Student: A methionine stands out in this site, where a helix gives way to a glycine-rich loop. The target is a DUF2274 domain-containing protein from Alphaproteobacteria, possibly just one domain: MNRLKITGIEDDTPVKVTSEVPAAVHRDLIDYGKAMGEGGGKVVEPAKLLPEMARLFMASDRGFVRGRKSRRP

The starting nanobody is: QVQLVESGGGVVQPGRSLRLSCAASGSIFSLPRMGWYRQAPGKQRELVASINILGSDTNYADSVKGRFTISRDNSKNTMYLQMNSLKPEDTAVYYCYAKRFRSSRVSGKLYDDYWGQGTQVTVSS

Folding the sequences together gives this model.
Amino acid sequence: MNRLKITGIEDDTPVKVTSEVPAAVHRDLIDYGKAMGEGGGKVVEPAKLLPEMARLFMASDRGFVRGRKSRRP
Amino acid sequence: QVQLVESGGGVVQPGRSLRLSCAASGSIFSLPRMGWYRQAPGKQRELVASINILGSDTNYADSVKGRFTISRDNSKNTMYLQMNSLKPEDTAVYYCYAKRFRSSRVSGKLYDDYWGQGTQVTVSS
């Protein structure tokens, strides 16, 4: 199978997604970002945390990752 | 219940390298920050390095900067410590450490501390 084409170069230009989260979720995002900075580290704000957590969640799902690799020969 | 299991310790000569591993149970999302502590005989336990869930922020003790590298593989829920240029003063029991979110904020405490059992690293000529 020849994969010389750069199939990993999908258009990765940021796409604006606008949504609202419940207030309780927003409080949890703040607390989570603070915990990421515990012990002198950097606090992560909710707006930065949200897209990174979504990416990380999907990357951590073995079924999703396996299925994606099978569909991307 | 988070279980933290360290491995990779041993006896090595000065100038050599070791790689410690800490396998964690449960969801990676319950572990926003993990780290390594060490305790030498007769001394207090000290922070060696820590890393957030994203790998975007790390912290090192001054004594190990440039020699040790912390990393985290979320696909395996495992944290590593690459220890290069080991010195006799690095001899200690090394502990995996994690903060885990509590299920409730009512007490004002957001997380509990979890420790592994420790792995011995001995650097001797």

Tutor: That is target Met36, numbering sequentially along each chain rather than by an antibody scheme. However plausible, all structures and binding effects here are computed, not measured. Each candidate carries substitutions in the binder and is compared with the reference, the best design so far.

Student: Binder Asn59 in CDR2 hydrogen-bonds to the backbone of target Gly39, and Tyr111 in CDR3 to target Glu38. Does Asn59Tyr/Tyr111Leu outperform the start?

Tutor: Yes, by a wide predicted margin, and it becomes the reference. Tyr59 lies against target Gly40, and Leu111 makes no lasting contact, while binder Lys99 gains a salt bridge to target Glu38. Glycines leave backbone exposed, which may suit a flat ring, but either substitution could be responsible.

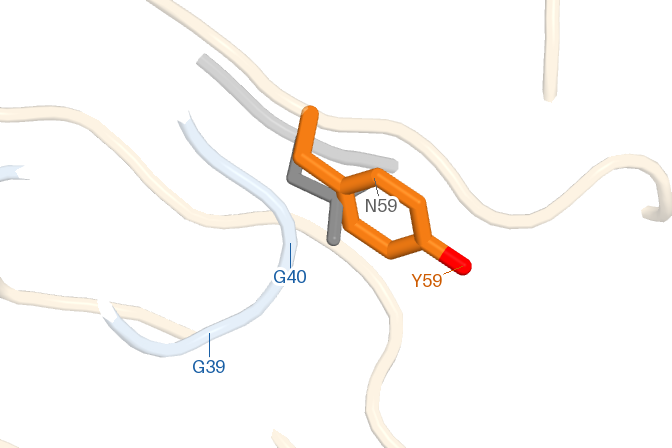
Asn59Tyr is shown by target Gly39 and Gly40, with the old side chain gray, the new orange and the target blue. In every panel, a dashed line is a polar contact in that particular model; the text follows the consensus of the predictions, so the two can differ.

Student: Binder Asn52 in CDR2 touches target Met36. In CDR3, Arg102 grazes target Asp31 and Leu110 has no steady partner. Would Asn52Asp/Arg102Tyr/Leu110Phe make the binder better?

Tutor: Probably not; it looks worse in the prediction. Asp52 still meets target Met36, and neither new ring engages. Binder Lys99 and Arg105 lose contact with target Ala35 and Ala24 respectively, which may contribute.

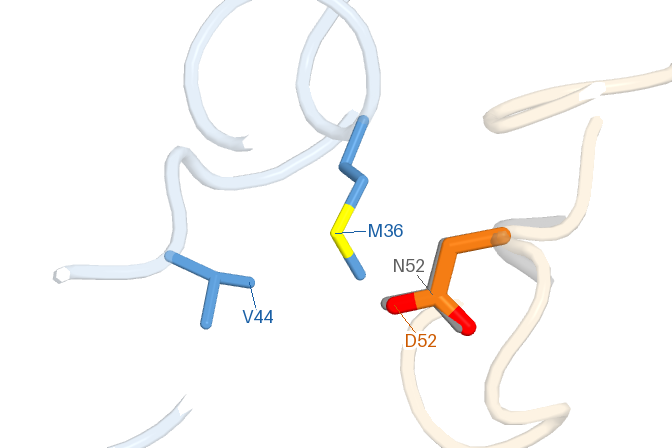
Asn52Asp is shown with target Met36 and Val44.

Student: In CDR1, Ile28 touches target Leu56, and Pro32 target Tyr32, Ala35 and Met36. In CDR2, Ile53 touches target Met36 and Leu56, and Asp57 target Gly41 and Lys42. Does Ile28Arg/Pro32Tyr/Ile53Glu/Asp57Asn favour or disfavour binding?

Tutor: It strongly disfavours predicted binding, and no reliable complex emerges. Putting charges and a bulky ring against a hydrophobic patch is a likely cause.

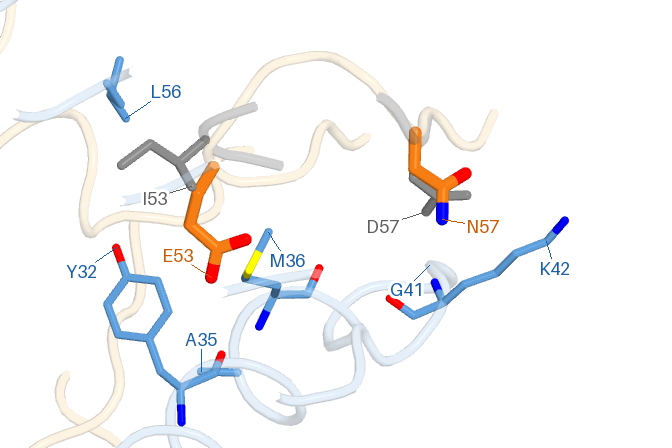
Ile53Glu and Asp57Asn are laid onto the reference pose near target Met36, Lys42 and Leu56.

Student: Binder Asn52 rests on target Met36, and Asp57 hydrogen-bonds to the backbone of target Lys42. Does binding get worse or better with Asn52Lys/Asp57Gly?

Tutor: Much worse, as modelled, with no trustworthy placement. Lysine may crowd the methionine, while glycine removes a contacting side chain and may loosen CDR2.

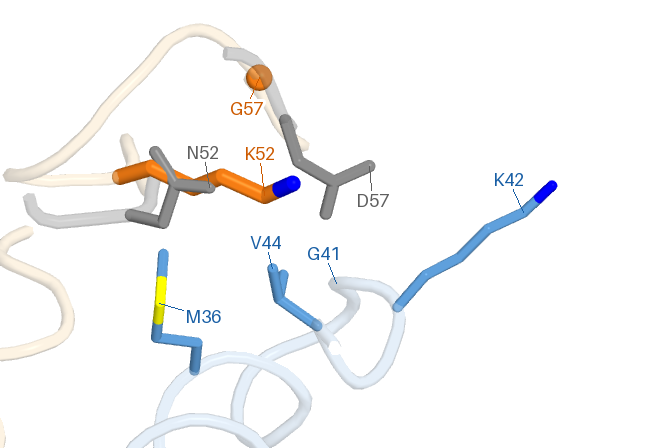
Asn52Lys and Asp57Gly appear with target Met36, Gly41 and Lys42.

Student: Binder Tyr59 covers target Gly40, Arg100 has no steady partner, and Arg102 brushes target Asp31. Is Tyr59Asn/Arg100Tyr/Arg102Tyr expected to bind less well than the reference?

Tutor: Yes, far weaker binding is predicted, and the arrangement is uncertain. Losing the ring on the glycine loop is a plausible cause, though it is not tested alone.

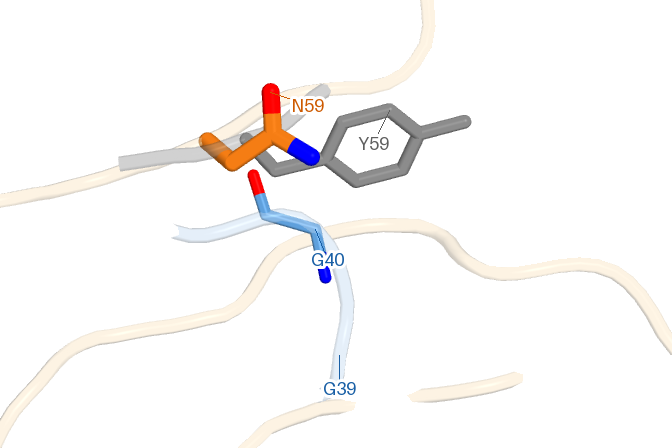
Tyr59Asn is shown beside target Gly39 and Gly40.

Student: Binder Leu31 grazes target Tyr32, Asn52 meets target Met36, and Lys99 pairs with target Glu38. Is Leu31Phe/Asn52Val/Lys99Tyr worth synthesizing, given its predicted binding?

Tutor: No, it is predicted to bind far worse, and its contacts cannot be assigned. Tyrosine cannot supply lysine's salt bridge, and the added rings may be hard to accommodate.

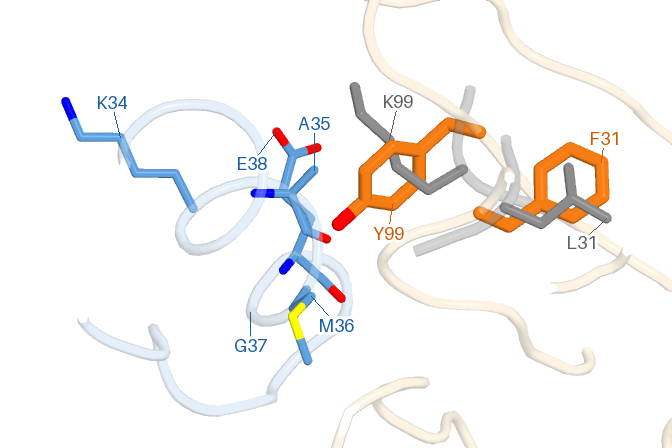
Lys99Tyr and Leu31Phe are laid onto the reference pose near target Ala35, Met36 and Glu38.

Student: Binder Ser50 hydrogen-bonds to the backbone of target Gly39, and Arg105 engages target Ala24 and Asp28. With Leu31 and Lys99 also changed, does Leu31Arg/Ser50Gly/Lys99Arg/Arg105His outperform the reference?

Tutor: No, it is computed to underperform badly, and the binder shifts. Arg99 keeps the salt bridge to target Glu38, but Arg31, Gly50 and His105 hold nothing steadily. Losing polar anchors on both sides of the site may explain the movement.

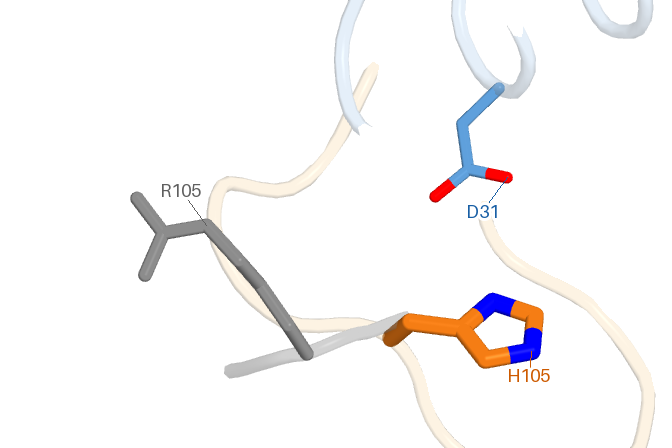
Arg105His appears with target Asp31, the old binder laid onto the new pose.

Student: Binder Phe29 in CDR1 nestles against target Met53, Leu56 and Phe57. Ser103 and Ser104 in CDR3 hydrogen-bond to target Asp28 and Asp31 respectively. Would Phe29Val/Ser103Ala/Ser104Phe improve the binder?

Tutor: Probably not; the prediction is far worse and gives no dependable structure. Valine is probably too short to fill the phenylalanine's place, and both serine hydroxyls disappear from an acidic surface.

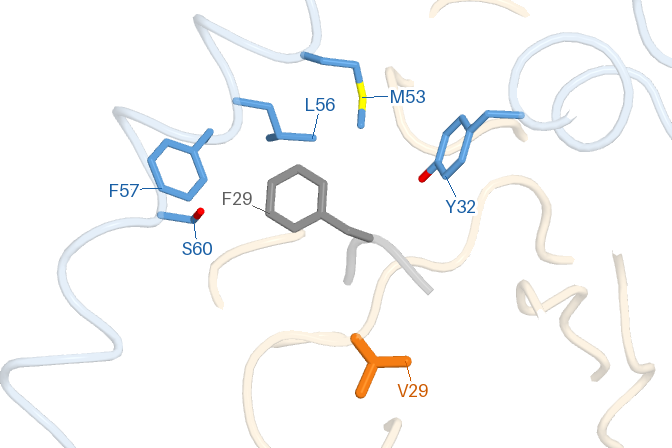
Phe29Val is laid onto the reference pose among target Tyr32, Met53, Leu56 and Phe57.

Student: In CDR3, Tyr97, Leu110 and Leu111 lack steady contacts, while Ser104 bonds to target Asp31. Does Tyr97Trp/Ser104Gly/Leu110Phe/Leu111Gln favour or disfavour binding?

Tutor: It favours predicted binding and becomes the reference. Trp97 reaches target Glu38 and Gly39, and Gln111 touches target Ala35 and hydrogen-bonds to the backbone of target Asp31. Gly104 and Phe110 make only glancing contact. The added reach may outweigh losing the serine's bonds and binder Lys99's salt bridge.

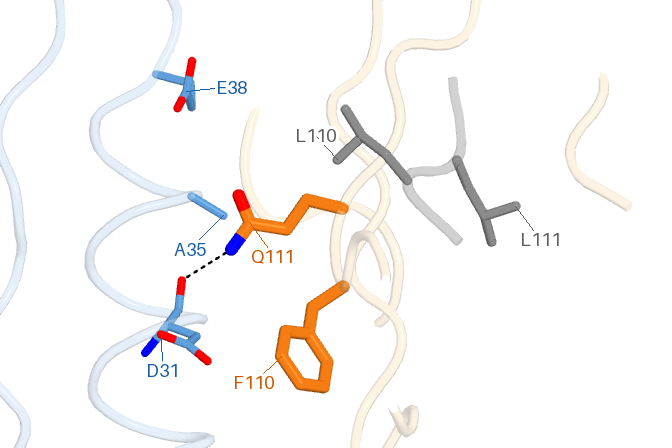
Leu111Gln and Leu110Phe appear with target Asp31, Ala35 and Glu38, the old binder laid onto the new pose.

Student: Binder Asn52 still touches target Met36, while Arg100 and Arg102 have no stable partners. Does binding get worse or better with Asn52Asp/Arg100Tyr/Arg102Tyr?

Tutor: Better, by prediction, so this is the new reference. Asp52 stays on target Met36, and neither tyrosine engages. Elsewhere, binder Lys99 regains its salt bridge, Gln111 moves its hydrogen bond to target Glu38, and Phe110 reaches target Lys34. The benefit seems indirect. Asn52Asp and Arg102Tyr also appear in an earlier losing candidate, so Arg100Tyr or the changed surroundings may matter.

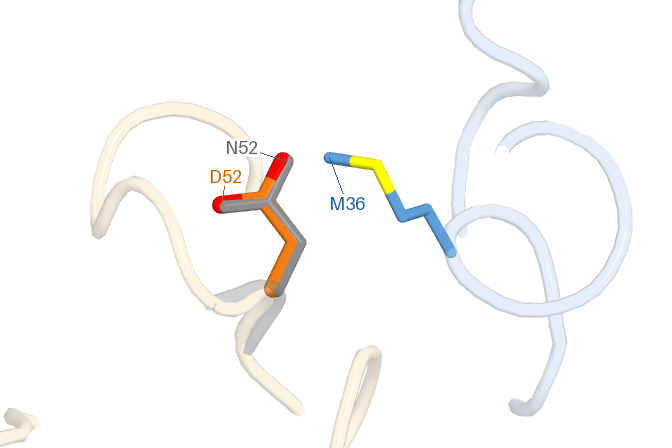
Asn52Asp is shown against target Met36.

Student: Binder Arg33 in CDR1 hydrogen-bonds to the backbone of target Met36 and Glu38. In CDR2, Leu54 touches target Met36 and Glu52, and Tyr59 target Gly40. Would one expect Arg33Val/Leu54Trp/Tyr59Asn to bind less well?

Tutor: Yes, much weaker binding is expected, with no convincing complex. Valine cannot reproduce arginine's bonds at the helix end, tryptophan may be too large, and the ring on the loop is gone.

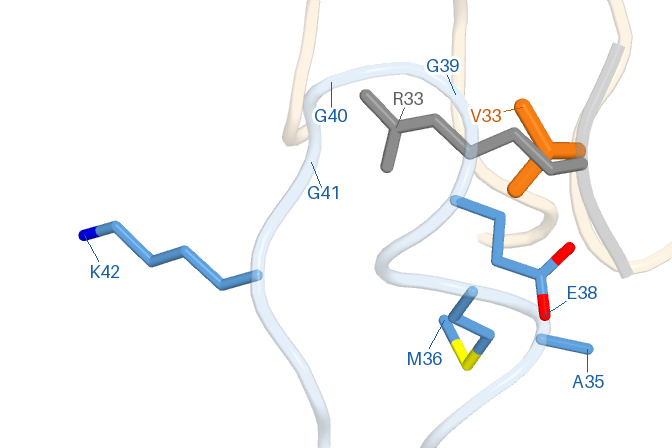
Arg33Val appears with target Met36, Glu38 and the neighbouring glycines.

Student: Binder Ser50 and Tyr59 contact target Gly39 and Gly40, and Phe110 leans on target Asp31 and Lys34. Judging by predicted affinity, is Ser50Gln/Tyr59Asn/Phe110Asn worth making?

Tutor: No, its modelled binding is far worse. Gln50 keeps the backbone bond and Asn110 bonds to target Asp31, but Asn59 only skims the loop. Binder Arg33, Leu47 and Trp97 each lose some packing, suggesting that hydrogen bonds do not make up for lost surface contact.

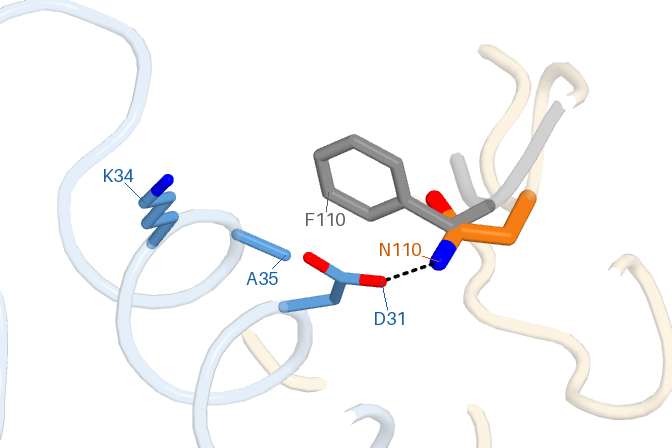
Phe110Asn is shown with target Asp31, Lys34 and Ala35.

Student: Binder Leu54 touches target Met36 and Glu52, Asp57 holds target Lys42, and Arg105 now pairs with target Asp31. Does Leu54Asp/Asp57Gly/Arg105Glu outperform the reference?

Tutor: No, it falls far behind in the prediction and cannot be placed reliably. The new carboxylates would face target Glu52 and Asp31, so repulsion is a reasonable inference.

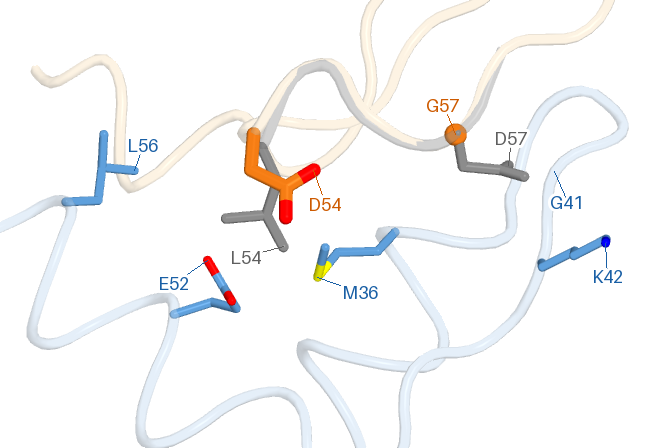
Leu54Asp and Asp57Gly are laid onto the reference pose near target Met36, Lys42 and Glu52.

Student: Binder Asp57 and Tyr59 hold the target's loop, while Phe101 in CDR3 lies across target Asp28, Asp31 and Tyr32. Would Asp57Phe/Tyr59Ser/Phe101Leu make the binder better?

Tutor: Probably not; it is modelled as worse. Binder Phe57 touches target Gly41 and Lys42 without the backbone bond, Ser59 hardly reaches target Gly40, and Leu101 loses target Asp28. The smaller side chains at 59 and 101 probably cover the site less well.

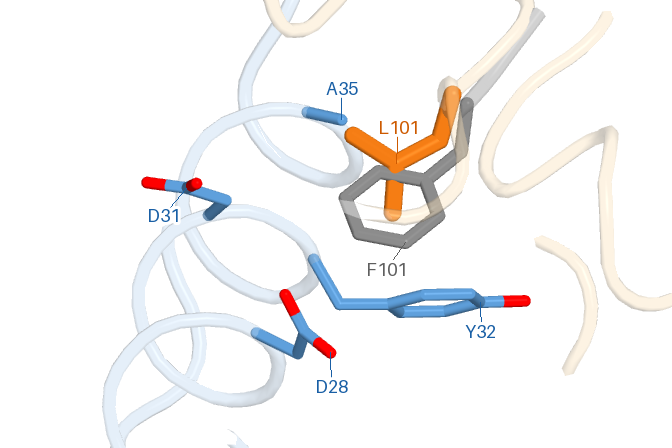
Phe101Leu appears with target Asp28, Asp31, Tyr32 and Ala35.

Student: Binder Leu31 grazes target Tyr32, Pro32 fits against target Tyr32, Ala35 and Met36, and Phe110 meets target Asp31 and Lys34. Does Leu31Met/Pro32Asp/Phe110Met favour or disfavour binding?

Tutor: It heavily disfavours computed binding, leaving the geometry unresolved. Aspartate would put a charge in a largely nonpolar spot, and losing proline may relax CDR1, though the methionines could contribute.

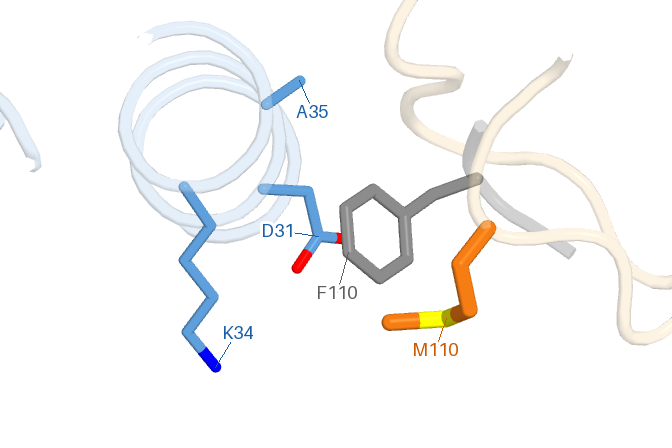
Phe110Met is laid onto the reference pose near target Asp31, Lys34 and Ala35.

Student: Binder Trp97 rests on target Glu38 and Gly39, and Tyr102 has no steady partner. Is binding worse or better with Trp97Tyr/Tyr102Arg?

Tutor: Worse, the prediction says. Tyr97 only just reaches target Glu38, binder Gly104 and Gln111 lose hydrogen bonds, and Phe110 leaves target Lys34. Tryptophan's larger ring may span the gap better, but position 102 changes too.

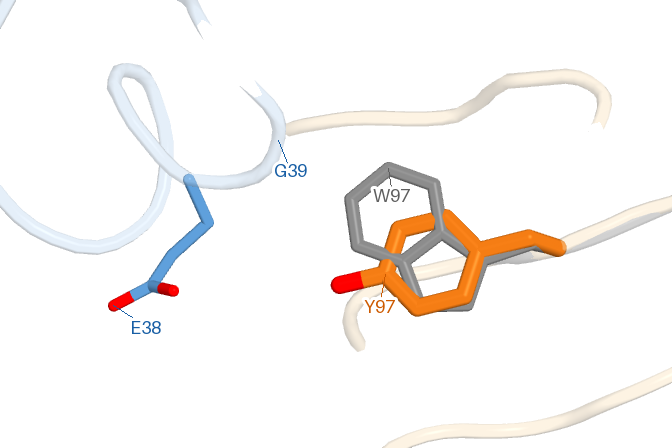
Trp97Tyr is shown beside target Glu38 and Gly39.

Student: Binder Leu54 sits against target Met36 and Glu52, and Arg105 forms a salt bridge with target Asp31. Would Leu54Ser/Arg105Thr be expected to bind less well than the reference?

Tutor: Yes, its predicted binding is weaker. Ser54 merely brushes target Glu52 and Leu56, and Thr105 has no lasting contact. Both seem too short to do their predecessors' jobs, and threonine lacks the charge.

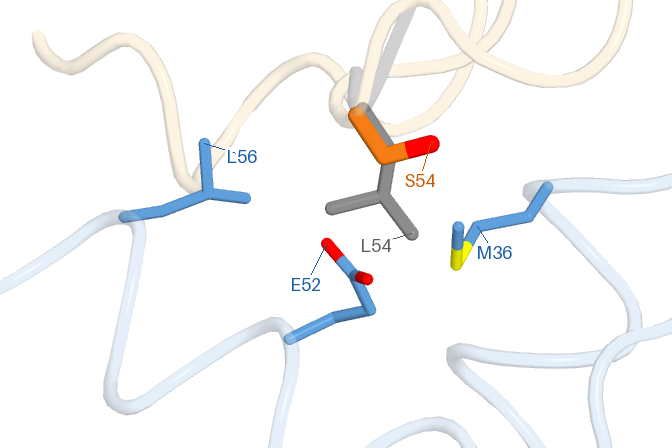
Leu54Ser appears with target Met36, Glu52 and Leu56.

Student: Which design comes out best overall?

Tutor: The one carrying Asn52Asp/Asn59Tyr/Tyr97Trp/Arg100Tyr/Arg102Tyr/Ser104Gly/Leu110Phe/Tyr111Gln. It is predicted to bind far better than the start, with a confidently modelled interface. Its sequence is: QVQLVESGGGVVQPGRSLRLSCAASGSIFSLPRMGWYRQAPGKQRELVASIDILGSDTYYADSVKGRFTISRDNSKNTMYLQMNSLKPEDTAVYYCWAKYFYSGRVSGKFQDDYWGQGTQVTVSS

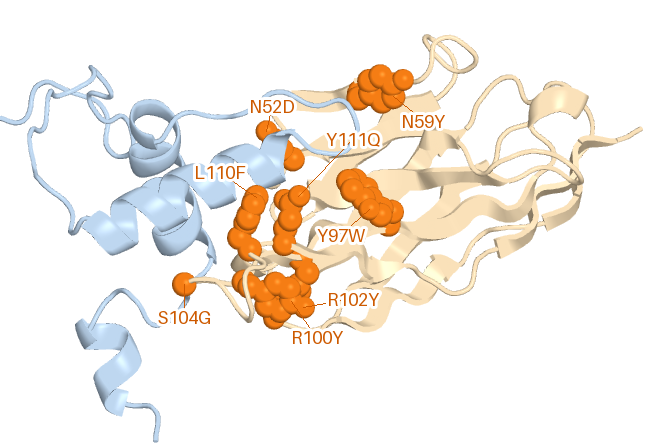
The whole final complex shows the target in pale blue and the binder in pale orange, with side chains that differ from the start as orange spheres.

Student: What does this target want from a binder?

Tutor: Every candidate combines substitutions, so preferences at single positions are inferences. The predictions favour a nonpolar core of binder Ile28, Phe29, Pro32, Ile53 and Leu54 over the patch around target Tyr32, Met36 and Leu56. Along the target's glycine-rich loop, they favour broad rings at binder 59 and 97, with Arg33, Ser50 and Asp57 hydrogen-bonding to target backbone.

They also favour complementary partners for the acids: binder Lys99 and Gln111 for target Glu38, and binder Ser103 and Arg105 for target Asp28 and Asp31, with the rings of binder Phe101 and Phe110 along that helix. They argue against charging the nonpolar core, shrinking the contacting aromatics, putting glycine at binder 50 or 57, or removing the positive charge at binder 33, 99 or 105.